# A nanobody against a Nocardia farcinica recombinase domain

The target was a resolvase/invertase-type recombinase catalytic domain-containing protein from Nocardia farcinica, possibly one domain of the full protein.

Target sequence: MTTAIGYIRQEHAGRDTDQLRALIEACAQRRGLDLAEIYIAELKEFMPLLVLLERMHTVHAQVVIAPTAEHIWSHRRAITEQAEMVIARPEQAWPHRHRWPLPDAVRTW

Starting nanobody (VHH, 116 residues): EVKLVESGGGLVQPGGSLRLSCAASGSISSFLAMGWYRQTPGKQRDLVADIDSGDSTEYGDSVKGRFTISRDNTKNTVYLQMNSLKPEDTAVYYCYGINFNLEEYWGQGTQVTVSS

On the target, the site comprised helix residues H12, A69, E70, W73, S74, R76 and R77, strand residues I87, Q92 and W94, and loop residues P90, R99, W100, P101 and L102. Numbering is sequential along each chain, not by an antibody scheme.

All structures and outcomes here were computed, and none was measured in an assay. Each candidate carried one or more swaps in the binder and was compared with the template, the best design so far. The first template was the starting nanobody, which could not be placed on the target with confidence.

## 1. E58N

E58N, in CDR2, came out behind in the prediction. It replaced a negative carboxylate with a shorter, neutral amide. Neither version had a reliable pose, so the loss could not be traced to a contact, and E58 stayed.

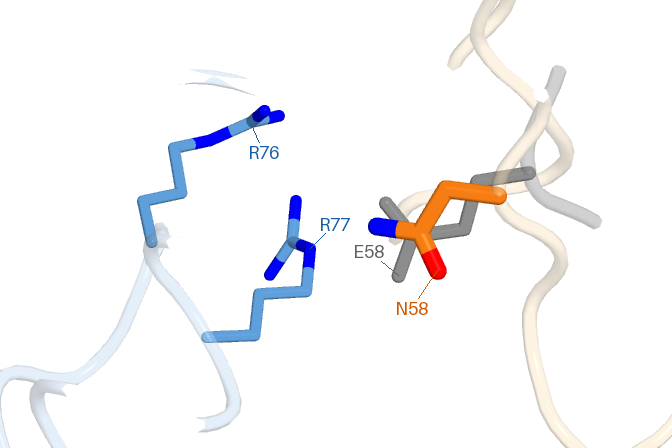
Binder swap E58N with target R76 and R77, showing the old side chain in gray, the new one in orange and the target's residues in blue. These views use one predicted model apiece and draw its polar contacts as dashes; only those that persist from model to model count as bonds in the text.

## 2. A33V

With A33V in CDR1, the modelled interface deteriorated. Valine added branched, nonpolar bulk close to the backbone, but the binder's placement remained too uncertain to show why that hurt. The swap was dropped.

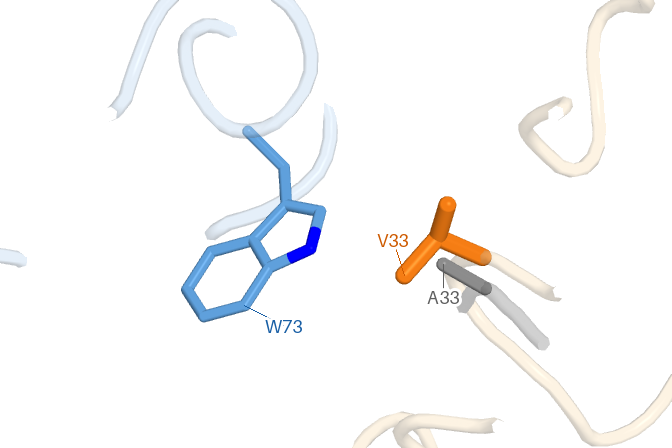
Binder swap A33V with target W73.

## 3. L102S

L102S, in CDR3, was inferior by the score and was not kept. A small hydroxyl side chain replaced a hydrophobic one. Less nonpolar surface to bury may have been the cost, though there was no dependable pose to check this against.

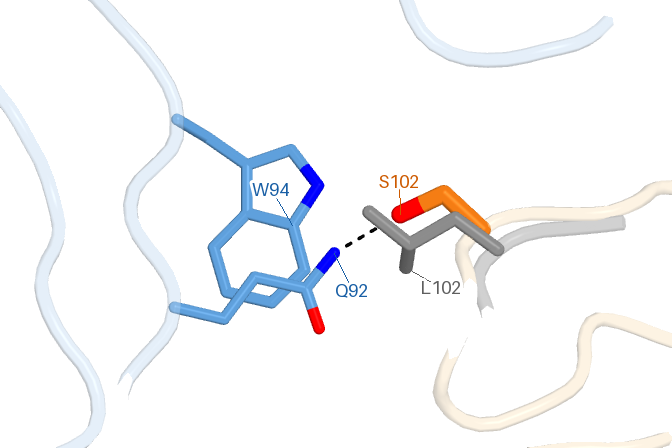
Binder swap L102S with target Q92 and W94, the old binder laid onto the new pose.

## 4. E104G

E104G brought a predicted loss. Glycine removed a charge from CDR3 and allowed the backbone more freedom. With the complex still unsettled, no contact explained the result, and the template was unchanged.

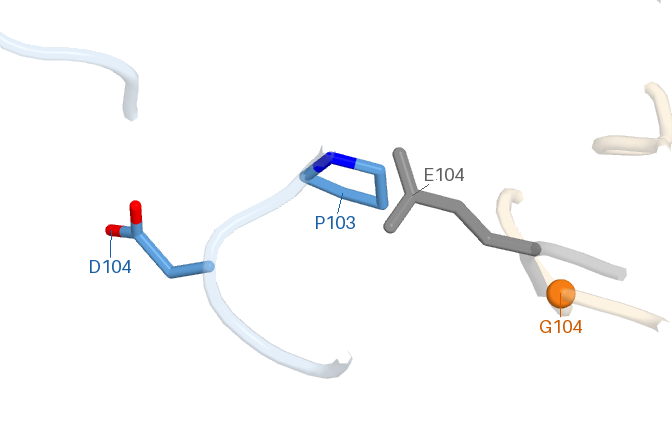
Binder swap E104G with target P103 and D104.

## 5. L102P

L102P also came out behind in the prediction. Proline offers less side-chain reach than leucine and restricts the backbone, and either could have disfavored it in CDR3. No credible pose emerged, and leucine was retained.

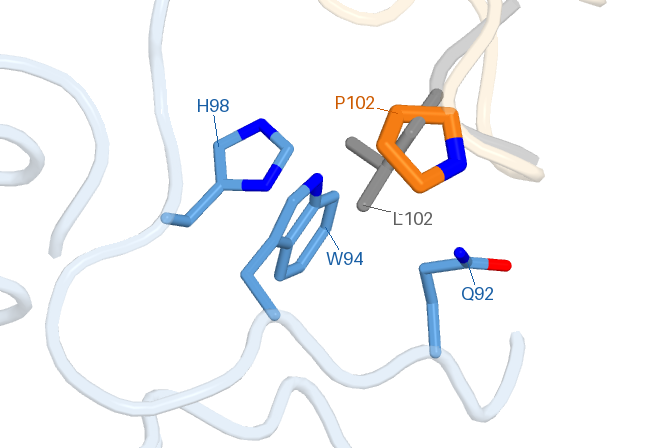
Binder swap L102P with target Q92, W94 and H98, the old binder laid onto the new pose.

## 6. L32R

The modelled interface deteriorated with L32R, which put a long, positively charged side chain in place of a hydrophobic one in CDR1. The docking stayed uncertain and gave no explanation. The candidate was set aside.

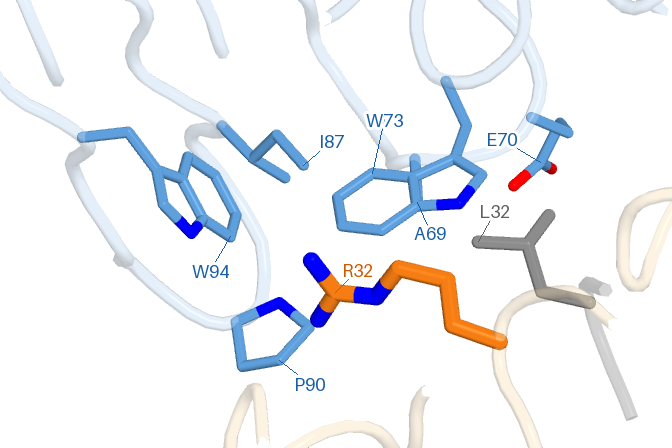
Binder swap L32R with target A69, E70, W73, I87, P90 and W94.

## 7. I98F

I98F, in CDR3, was a predicted loss. The position stayed hydrophobic but exchanged a branched side chain for a larger, flat ring. Neither form yielded trustworthy contacts, and I98 remained.

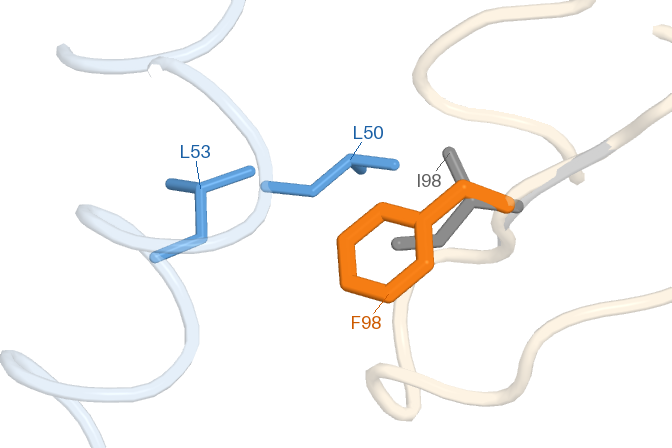
Binder swap I98F with target L50 and L53, the old binder laid onto the new pose.

## 8. Y96R

Y96R was inferior by the score. It traded an aromatic ring at the base of CDR3 for a flexible, positive side chain. The binder again lacked a definite position, leaving the cause open, and tyrosine was kept.

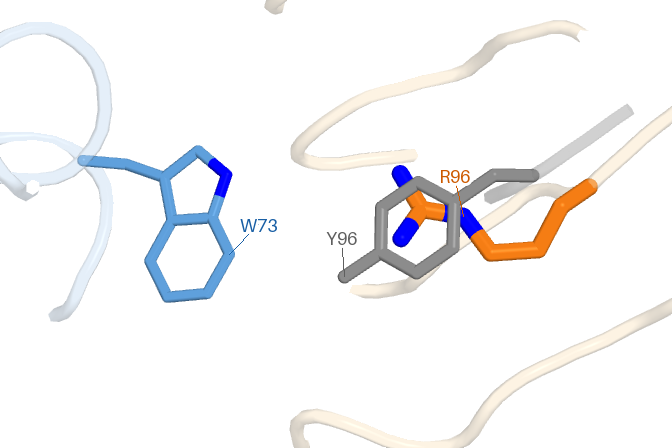
Binder swap Y96R with target W73.

## 9. L32V/L102F

L32V/L102F came out behind in the prediction and was discarded. It shortened a hydrophobic side chain in CDR1 while adding an aromatic ring to CDR3. No reliable pose resulted, and this comparison alone could not separate the two swaps.

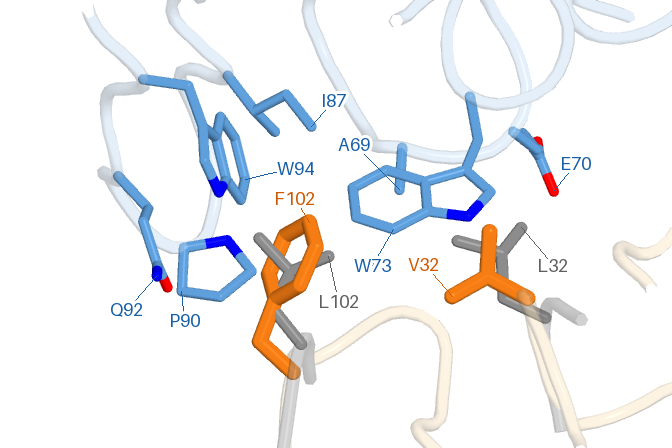
Binder swaps L32V/L102F with target A69, E70, W73, I87, P90, Q92 and W94.

## 10. N101G

N101G was about level with the template by the score. Removing this amide side chain from CDR3 left the placement as doubtful as before. The swap was not carried forward.

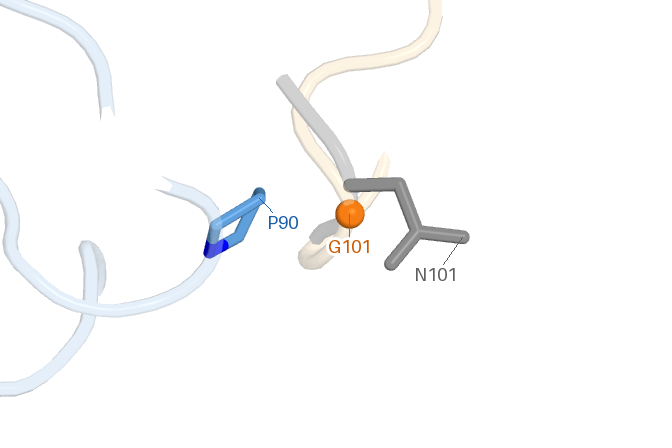
Binder swap N101G with target P90.

## 11. L32W/E58Y

With L32W/E58Y, the modelled interface deteriorated. Large aromatic side chains entered CDR1 and CDR2, and a negative charge was lost, without the complex settling. Neither swap could be blamed individually, and the starting sequence remained the template.

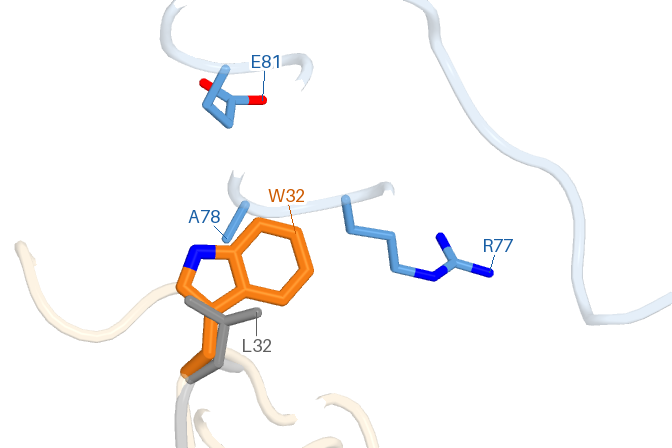
Binder swap L32W with target R77, A78 and E81, the old binder laid onto the new pose.

## 12. L102F

L102F on its own produced a large predicted gain and became the template. Where the leucine version had no settled pose, the binder's F102 packed against target A69, W73, I87, P90, Q92 and W94. These residues formed a mostly nonpolar patch spanning helix, strand and loop. A broad, rigid ring probably filled it in a way that leucine, serine and proline could not.

Candidate 9 had differed from this one only by L32V, so that swap had been enough to cancel the predicted benefit. The ring apparently needed support from leucine in CDR1.

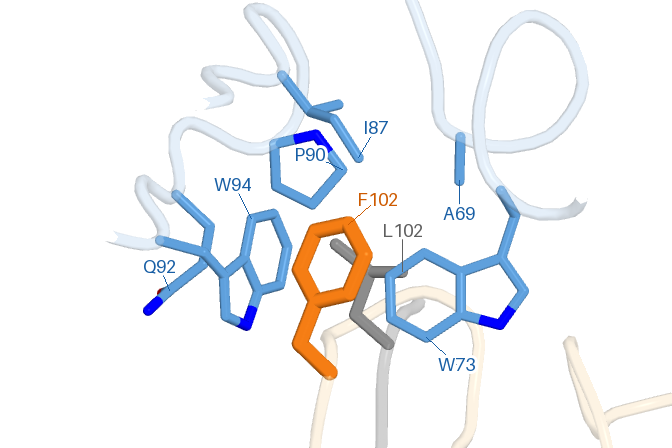
Binder swap L102F with target A69, W73, I87, P90, Q92 and W94.

## 13. S53F

The modelled interface improved with S53F, which joined L102F in the template. The CDR2 serine had made no consistent contact, whereas phenylalanine lay against target H12 and E70. The binder's F100 also began to pack against E70. The longer side chain likely bridged a gap, since a phenyl ring can rest on both a histidine ring and the nonpolar stem of a glutamate.

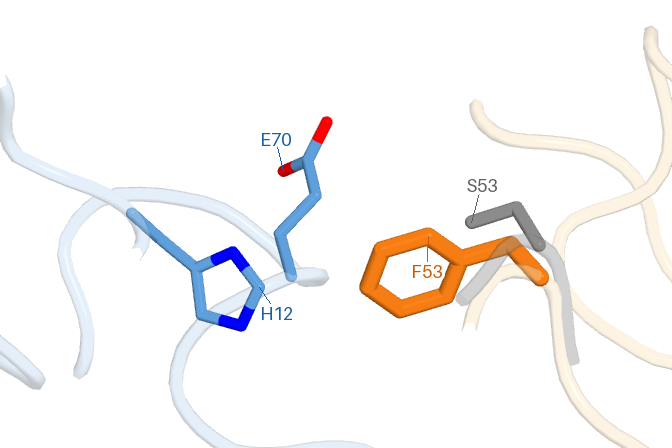
Binder swap S53F with target H12 and E70.

## 14. D52V

D52V came out far behind in the prediction and was rejected. The CDR2 aspartate had only grazed target W73 and S74, and valine packed against both. However, the pose shifted, breaking the hydrogen bond from binder Q44 to target R99 and separating binder F100 from target E70. Closer local packing seems to have been bought at the expense of the wider fit.

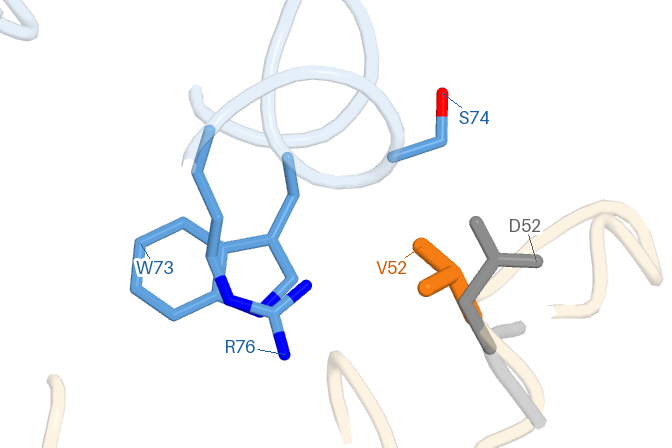
Binder swap D52V with target W73, S74 and R76.

## 15. E104F

E104F was a predicted loss, so the template stood. The CDR3 glutamate had lightly touched the target's P101 and L102, while phenylalanine packed against target P103. The binder moved, and its L47 gained contact with target P101.

That movement cost the hydrogen bond from binder Q44 to target R99, the salt bridge from binder D50 to target R77, and the packing of binder I98 on target W73. The new nonpolar contacts along the target's loop apparently could not make up for these.

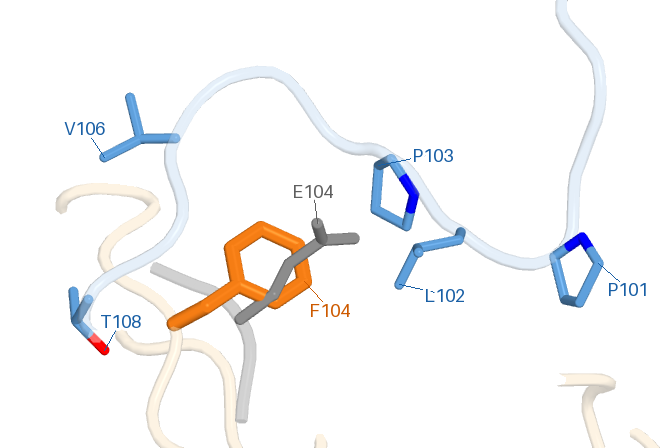
Binder swap E104F with target P101, L102, P103, V106 and T108.

## 16. F53L/E104S

F53L/E104S was far inferior by the score and was dropped. It removed the CDR2 ring that had rested on target H12 and E70, along with the CDR3 glutamate that had brushed the target's P101 and L102. The binder no longer held a dependable pose. Losing either the ring or the charge could have contributed, and neither swap was tested alone.

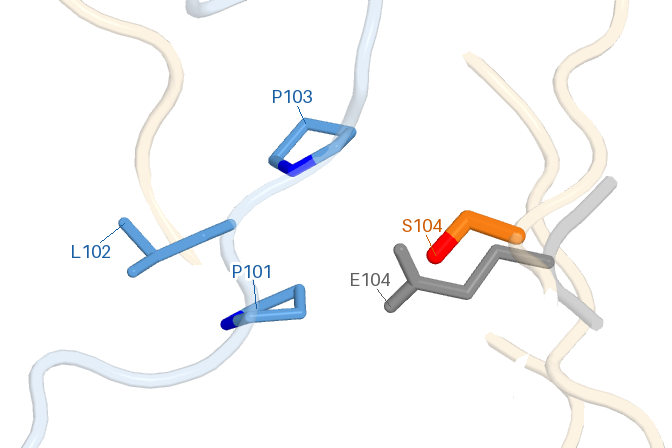
Binder swap E104S with target P101, L102 and P103.

## 17. A33D/F100W

A33D/F100W came out ahead in the prediction and became the template. In CDR1, alanine had made only slight contact with target W73. Aspartate packed against that residue and formed a salt bridge with target R76, supplying a complementary charge that neither alanine nor the earlier valine could offer.

In CDR3, the binder's F100 had packed against target E70, and the larger tryptophan reached both A69 and E70. Each change was a plausible contributor, but the gain belonged to the pair.

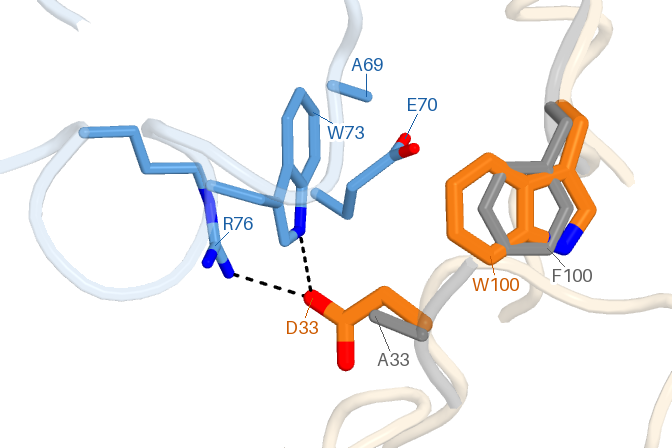
Binder swaps A33D/F100W with target A69, E70, W73 and R76.

## The final design

The best design carried A33D/S53F/F100W/L102F. It came out far ahead of the starting nanobody in the prediction, with a confidently modelled interface.

Final sequence: EVKLVESGGGLVQPGGSLRLSCAASGSISSFLDMGWYRQTPGKQRDLVADIDFGDSTEYGDSVKGRFTISRDNTKNTVYLQMNSLKPEDTAVYYCYGINWNFEEYWGQGTQVTVSS

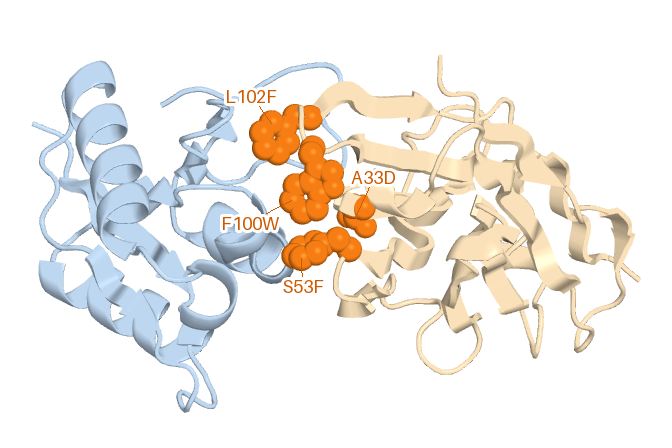
The whole final complex, with the target in pale blue, the binder in pale orange and the side chains that differ from the start as orange spheres.

## What this target wants from a binder

The predictions favored a hydrophobic core around target W73. Its clearest requirement was phenylalanine at binder position 102, covering the patch from target A69 and W73 to W94. Binder L32 packed against target A69 and W73, and binder I98 against W73. Aromatic side chains extended this core, with binder F53 on target H12 and E70, and binder W100 on target A69 and E70.

Acidic side chains suited the neighboring arginines. In the final model, binder D33 paired with target R76, binder D50 with both R76 and R77, and binder E58 with R77. The nanobody's framework mattered too: its Y37 hydrogen-bonded to target R77 and packed against the target's W100 and P101, while its Q44 hydrogen-bonded to target R99. Binder Y96 and W106 also lay against target P101.

The predictions disfavored serine or proline at binder position 102, and every candidate that replaced L32, E58, Y96, I98 or E104 fell behind, although most of these had no reliable pose to show why. They also argued against valine at binder position 52 and phenylalanine at 104, where new packing came with a shifted pose and lost contacts elsewhere. Added bulk was favored where it reached the target while leaving the surrounding polar contacts intact.